# Side-chain swaps in a nanobody against a TIGR01244 family phosphatase

A surface that mixes small nonpolar side chains with charges of both signs poses a chemical problem: a binder must cover the former without stranding the latter. The site examined here was such a surface, formed by helices, a short strand and loops of a TIGR01244 family phosphatase from Hyphomicrobiales. All structures and changes in binding were computed, and none was measured.

Target sequence, possibly a single domain: MFFFRGSKPSIRKIDDRCSISGQIGVDDVKAIAEAGFKAIVCSRPDNEQSGQPAFADIAREARKHGLAAAHIPVSGFLTQSQAMRFRETMDAVDGPVLVYCLSGARAASLYSTYRK

Starting nanobody: QVQLQESGGGLVQAGGSLRLSCAASGGISDINAMAWFRQAPGKAREFAAGIRFDDGSTDYEDSVKGRFTISRDNAKNTMYLQMNSLKPEDTAVYYCAASWIYLGRTLSPGKEYNYWGKGTQVTVSS

In silico complex, binder last:
């Protein structure tokens, strides 16, 4: 049973494998796990903005809830290496994945390299 | 590309000890976990021991717990497996594996390991 009622991040479902979000915080990870996600992928580089949650803190919290996490930071054109890492991450995970960045735009672009 | 090189395998009598090493090179700054898997003759490859790089936490297959110790040299990106009180059933090819994924609750699933060494033979005689 999953609710995003009052959820801080706006999560948009793309398909059965992927949902996209803007920046999440450590306190959001429990709800993400309860929603049935199996992994969190961050496509945002650390230290883009003052007060930005560090990916390592998100990943540490994700592990407490049984989630895998990966950091595939994108700051310019998507590279073949970033696409390959994303594919490997998606292939390693059985179930839905949340991919986030600041607004979700980079996350969506990254998922488009996997989706066919 | 990350390359993994195992060393330290060989022939040892039951009750003896061996220390395996796995040196990682290439794009190694991205590695977040490493593990030892083993494959006995005629059997599937199975998890033996693993270590997370972010907090040093470890996990062991029940059959090796208390006898094997996994450790890491943080400065060298080298992982070790100290194997004590070796038994004939420990005979296997031992593989080093590494992942750039932050693994969830368990280190054992195999599927999340992105890089693999060629393996090193450990033979324990009676």
């Amino acid at each position: 049973m999953f609710f995003f009622r009052g959820s801080k991040p706006s999560i948009r479902k793309i398909d059965d494998r992927c949902s996209i979000s803007g920046q999440i915080g450590v306190d959001d990870v429990k709800a993400i796990a309860e929603a049935g996600f199996k992994a969190i992928v961050c496509s945002r580089p650390d230290n883009e903005q003052s007060g930005q949650p560090a990916f390592a803190d998100i990943a540490r919290e994700a592990r407490k809830h049984g989630l895998a996490a990966a950091h595939i930071p994108v700051s310019g054109f998507l590279t073949q290496s970033q696409a390959m890492r994303f594919r490997e991450t998606m292939d390693a995970v059985d179930g839905p994945v949340l991919v986030y960045c600041l607004s979700g735009a980079r996350a969506a672009s990254l998922y488009s390299t996997y989706r066919k | 590309q990350v390359q993994l090189q195992e060393s330290g395998g060989g022939l040892v009598q039951a009750g003896g000890s061996l220390r395996l090493s796995c040196a990682a090179s290439g794009g190694i700054s991205d590695i977040n976990a490493m593990a030892w898997f083993r494959q006995a003759p005629g059997k599937a490859r199975e998890f033996a021991a693993g270590i997370r790089f972010d907090d040093g936490s470890t996990d062991y297959e029940d059959s090796v717990k208390g006898r094997f110790t996994i450790s890491r040299d943080n400065a060298k990106n080298t992982m070790y497996l100290q194997m004590n009180s070796l038994k004939p059933e420990d005979t296997a090819v031992y593989y080093c594996a590494a992942s750039w994924i932050y693994l969830g609750r368990t280190l054992s699933p195999g599927k999340e390991y992105n890089y693999w060494g060629k393996g090193t033979q450990v033979t324990v005689s009676s």

Numbering is sequential along each chain and follows no antibody scheme. Every swap was made in the binder, and each trial was compared with the best design so far, called the reference.

## CDR3 and CDR2 at the target helices

Trial 1 combined L103M and N114I in CDR3. Leu103 had grazed target Arg63, Leu67 and Ala68, and Asn114 had grazed target Glu88. The variant was predicted to bind much more strongly and became the reference. Met103 remained peripheral, while Ile114 rested against Glu88, plausibly covering its aliphatic stem. Binder Trp100 left target Ile72, settled against Glu88 and moved its hydrogen bond from Glu88 to target Thr89. Binder Asp54 lost its salt bridge to Arg63. Neither swap could be credited alone.

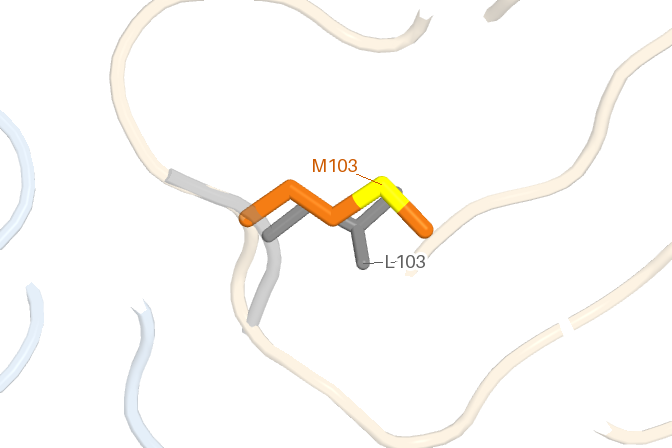
L103M, with no target residue near enough to draw; close-ups show old side chains in gray, new ones in orange and target residues in blue. Dashes in these pictures mark polar contacts in a single prediction; a bond that most other predictions lack is treated as absent in the text.

Trial 2 paired W100N with E112R. Trp100 had lain against target Arg85 and Glu88 and hydrogen-bonded to Thr89, while Glu112 had brushed target Ala68 and Ala92. The pair was expected to weaken the complex greatly. Arg112 gained a hydrogen bond to the Ala92 backbone, but Asn100 scarcely reached Arg85 and Thr89. Losing the broad indole surface was a likely cost.

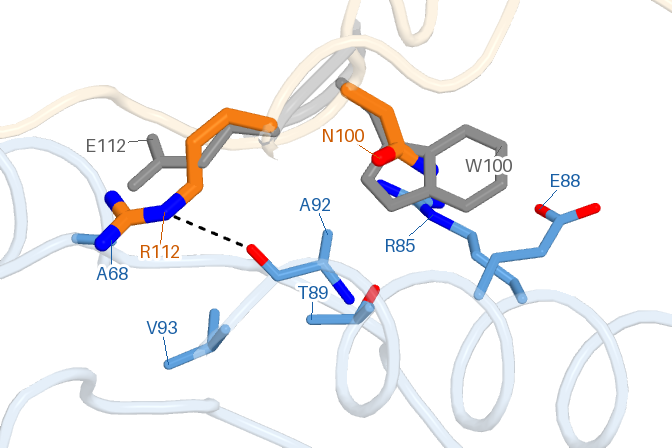
W100N and E112R near target Arg85, Glu88, Thr89 and Ala92.

Trial 3 introduced D55T in CDR2 and R105Q in CDR3. Asp55 had formed a salt bridge with target Arg63, and Arg105 had leaned on target Gly66. Of the two designs, the reference was by far the better predicted binder. Gln105 kept the Gly66 contact, but neutral Thr55 only skimmed Arg63. Binder Ser57 lost a hydrogen bond to that arginine, and the returning Asp54 salt bridge apparently did not compensate.

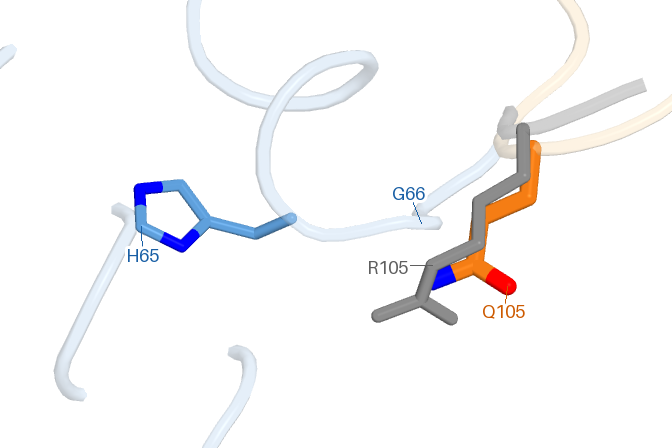
R105Q beside target His65 and Gly66.

## The patch around the target strand

Trial 4 tested Y102G. Tyr102 had covered target Phe55, Ala59 and Ala69 and shared a backbone hydrogen bond with Ala69. Set against the reference, the variant was a far weaker predicted binder. It could not be placed reliably on the target. Glycine removed the ring and added flexibility, probably costing the loop an anchor.

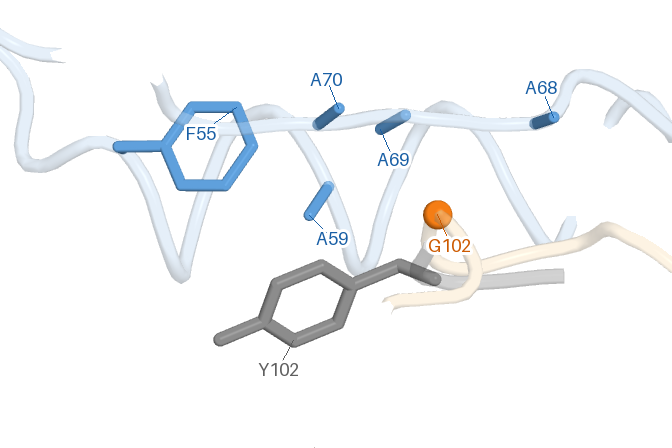
Y102G laid onto the earlier design's pose, near target Phe55, Ala59 and Ala69.

Trial 5 combined R52K and Y102S. Arg52 in CDR2 had lain against target Arg63 despite their like charges, and Tyr102 had covered the patch around target Phe55. These swaps severely compromised the computed affinity. No dependable pose emerged. Lysine kept the charge but lacked the flat guanidinium group that lets arginines stack, and the small serine may have left the patch uncovered.

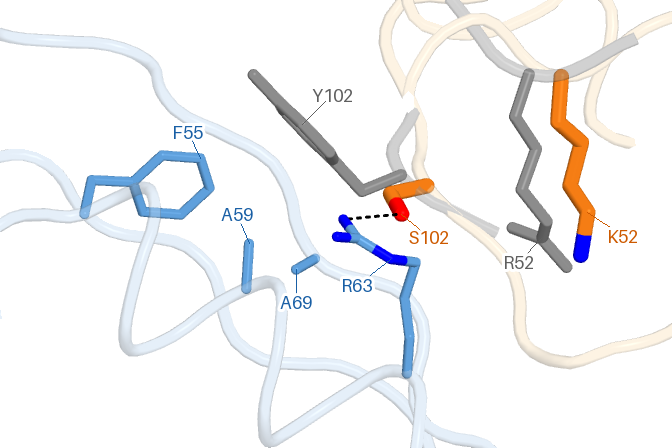
Y102S and R52K with target Phe55, Ala59, Arg63 and Ala69.

Trial 6 joined I101M to Y102L. Ile101 had rested on target Thr89, and Tyr102 on target Phe55, Ala59 and Ala69. The pair was predicted to make a much looser binder. Met101 added contact with target Val93. Leu102 kept the backbone bond to Ala69 but lost the side-chain packing, suggesting that nonpolar character alone was insufficient.

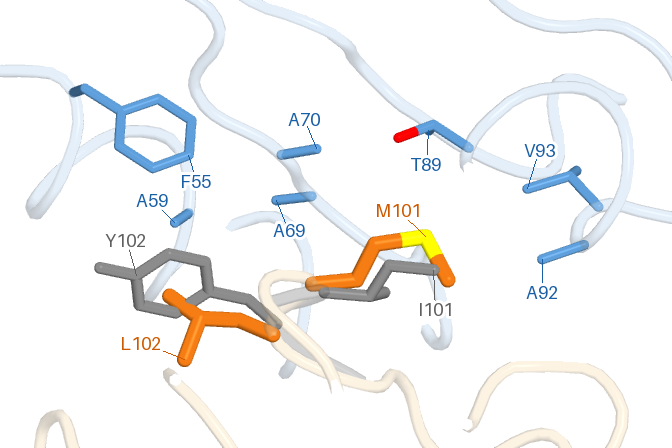
Y102L and I101M near target Phe55, Ala59, Ala69, Thr89 and Val93.

Trial 7 applied Y102W to the same ring over target Phe55, Ala59 and Ala69. In the model this binder bound more strongly than the reference, and it was carried forward. Trp102 kept those contacts and the backbone bond, and also reached target Ala56. Binder Asp54 regained its bridge to target Arg63 as Ser57 lost its hydrogen bond there. The larger ring probably covered the alanine-rich surface more fully.

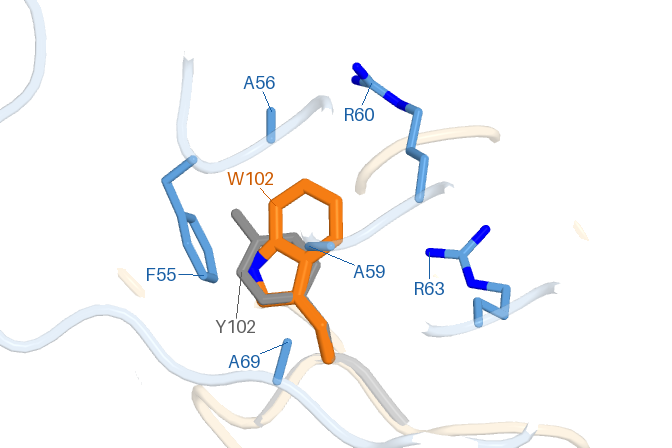
Y102W with target Phe55, Ala56, Ala59 and Ala69.

Trial 8 examined I101F, where isoleucine had contacted target Thr89. The swap was expected to weaken the complex substantially. Yet Phe101 touched target Ala68, Ala70, Ala92 and Val93 as well as Thr89. These contacts did not explain the loss, although a rigid ring may have fitted less comfortably than the branched chain.

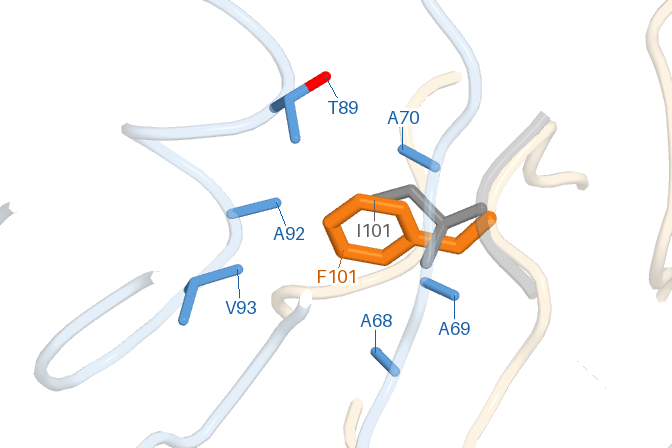
I101F among target Ala68, Ala70, Thr89, Ala92 and Val93.

## The flanks at target Arg63 and Glu88

Trial 9 combined R52N and G104L. Arg52 had lain against target Arg63, while Gly104 had lightly touched target Arg63, Gly66, Leu67 and Ala68. Between variant and reference, the prediction strongly favored the reference. The variant's placement was uncertain. Asparagine may have been too short to replace arginine, or leucine may have crowded a close approach of the backbone.

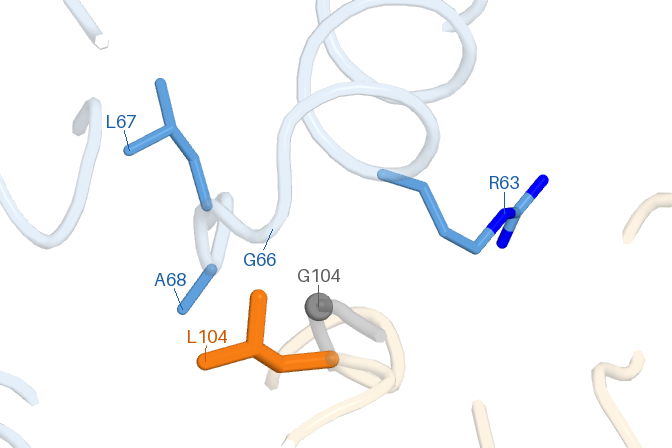
G104L beside target Arg63, Gly66, Leu67 and Ala68.

Trial 10 paired W100S with the reversion M103L. Trp100 had engaged target Arg85, Glu88 and Thr89, whereas Met103 had only brushed target Arg63, Leu67 and Ala68. The variant was modelled as a much weaker binder than the reference. Its orientation was unresolved. Removal of the indole seemed the likelier cause, though it was not tested alone.

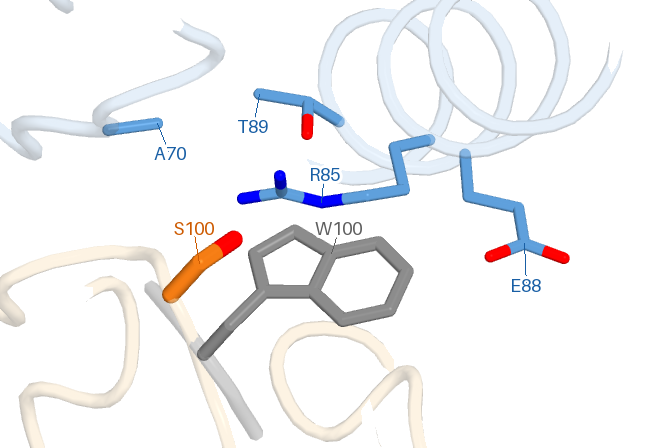
W100S near target Arg85, Glu88 and Thr89.

Trial 11 combined W100F with the reversion I114N. Both old residues had contacted target Glu88, and Trp100 had also engaged target Arg85 and Thr89. The swaps reduced the predicted affinity. Phe100 still lay against Arg85 and Glu88 but could not hydrogen-bond to Thr89. Asn114 hardly met Glu88, and binder Ile101 lost its Thr89 contact. Retaining a ring may explain why the loss was milder than in the trials with asparagine or serine at position 100.

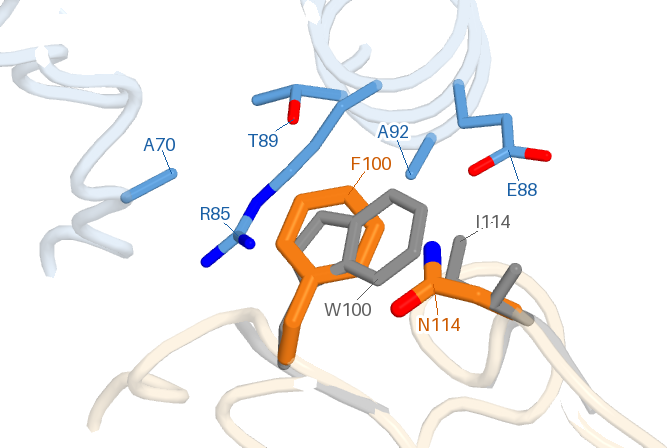
W100F and I114N near target Arg85, Glu88 and Thr89.

Trial 12 tested D55N, altering an aspartate paired with target Arg63. This was predicted to leave the binder far looser than the reference. Asn55 held no persistent target contact. Because asparagine nearly matches aspartate in shape, the result pointed to the negative charge as the important feature.

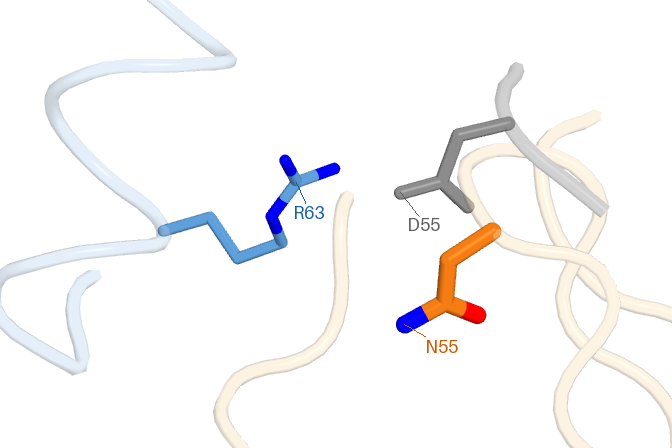
D55N beside target Arg63.

Trial 13 introduced E112Q and Y115R in CDR3. Glu112 had brushed target Ala68 and Ala92, and Tyr115 had made no lasting target contact. The variant was computed to bind more strongly and became the reference. Gln112 kept the same light contacts, while Arg115 formed a salt bridge with target Glu88. The new ion pair and the removal of a negative charge facing an acidic stretch could both have helped.

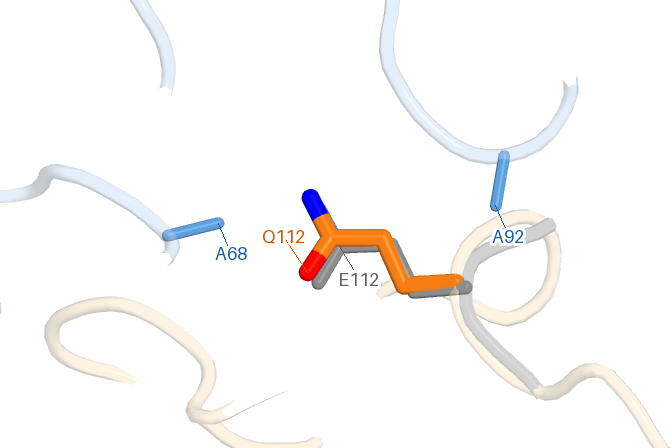
E112Q near target Ala68 and Ala92.

## The target strand and its surrounding loops

Trial 14 combined W102P and I114Q. Trp102 had covered the patch around target Phe55 and bonded to the Ala69 backbone, while Ile114 had rested on target Glu88. The pair was expected to destabilize the complex greatly. No trustworthy pose was obtained. Proline has neither an aromatic ring nor a backbone NH, so it probably disrupted the anchor, whatever Gln114 contributed.

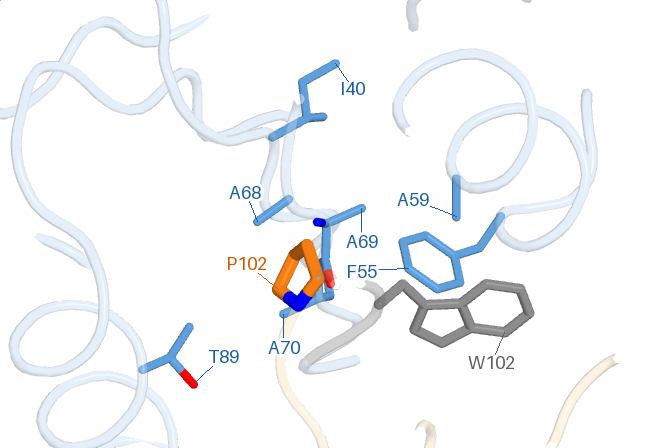
W102P laid onto the earlier design's pose, near target Phe55, Ala59 and Ala69.

Trial 15 tested D54F in CDR2, where the aspartate now bridged target Arg60 and Arg63. Of the two designs, the reference was predicted to bind far better. Phe54 found no stable partner, although binder Ser57 recovered its hydrogen bond to Arg63. A nonpolar ring probably suited this basic surface poorly, but the lost bridges may not be the whole explanation, since trial 1 had improved while losing one.

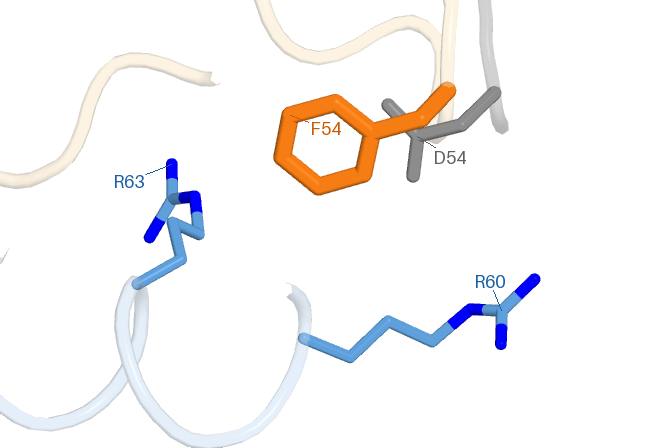
D54F with target Arg60 and Arg63.

Trial 16 paired D55Q with I101T. Asp55 had bridged to target Arg63, and Ile101 had contacted target Thr89. Against the reference, the variant was a far weaker predicted binder. The model could not settle on its position. Loss of the charge could have sufficed, as with D55N, leaving the effect of the smaller, more polar Thr101 unknown.

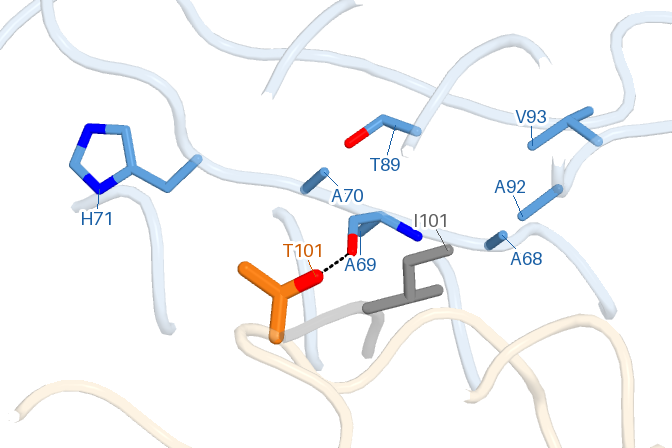
I101T near target Ala70, Thr89, Ala92 and Val93.

Trial 17 combined R52Y and R105M. Arg52 had lain against target Arg63, while Arg105 had hydrogen-bonded to the backbone of target Lys64 and rested on His65 and Gly66. The swaps sharply lowered the modelled affinity. Tyr52 still lay against Arg63, but Met105 retained only Gly66. Methionine's inability to donate that hydrogen bond may have contributed.

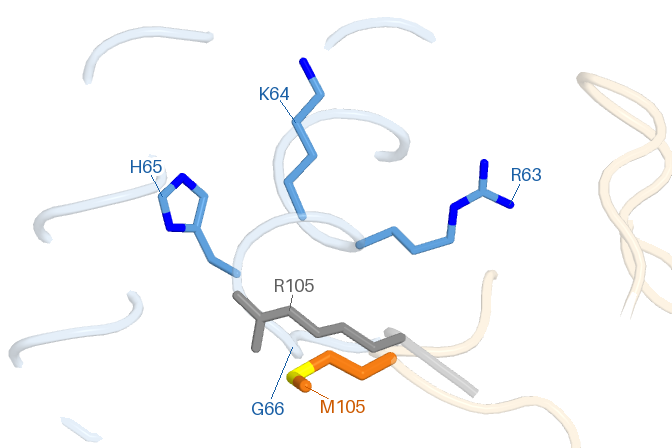
R105M beside target Lys64, His65 and Gly66.

Trial 18 examined K111V in CDR3. Lys111 had lain along target Ala92 and Asp94 and formed a salt bridge with Asp94. The swap was predicted to make a much looser binder. The complex could not be modelled with confidence. Valine presumably lacked both the reach and the charge to engage Asp94.

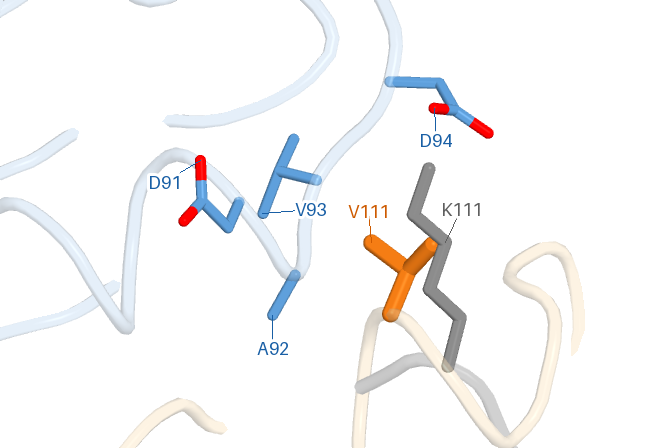
K111V laid onto the earlier design's pose, near target Ala92 and Asp94.

## What the predictions favor at this site

The best design was the trial 13 variant, carrying Y102W, L103M, E112Q, N114I and Y115R. It had a confidently modelled interface and was predicted to bind far more strongly than the starting nanobody.

Its sequence: QVQLQESGGGLVQAGGSLRLSCAASGGISDINAMAWFRQAPGKAREFAAGIRFDDGSTDYEDSVKGRFTISRDNAKNTMYLQMNSLKPEDTAVYYCAASWIWMGRTLSPGKQYIRWGKGTQVTVSS

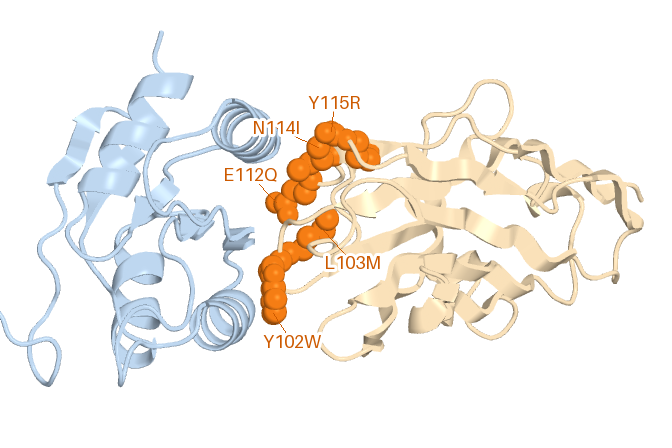
The whole final complex, with the target in pale blue, the binder in pale orange and side chains that differ from the start as orange spheres.

The predictions favor a large aromatic residue, preferably tryptophan, at binder position 102, covering target Phe55, Ala56, Ala59 and Ala69 while its backbone bonds to Ala69. Next to it they favor isoleucine at 101 against target Thr89 and, on evidence from paired swaps, tryptophan at 100 for both packing and hydrogen bonding.

Around this core they favor complementary charges: binder Asp54 and Asp55 toward the target's Arg60 and Arg63 helix, and binder Lys111 toward target Asp94. Binder Ile114 and Arg115 at target Glu88, Met103 and Gln112 at the margin, and the retained Arg52, Gly104 and Arg105 were supported only by combined swaps. Binder Asp30 bridged target Arg85 but was never varied.

The predictions argue against shrinking either tryptophan, neutralizing the CDR2 aspartates or Lys111, and placing phenylalanine at 101, where wider contact came with weaker computed binding.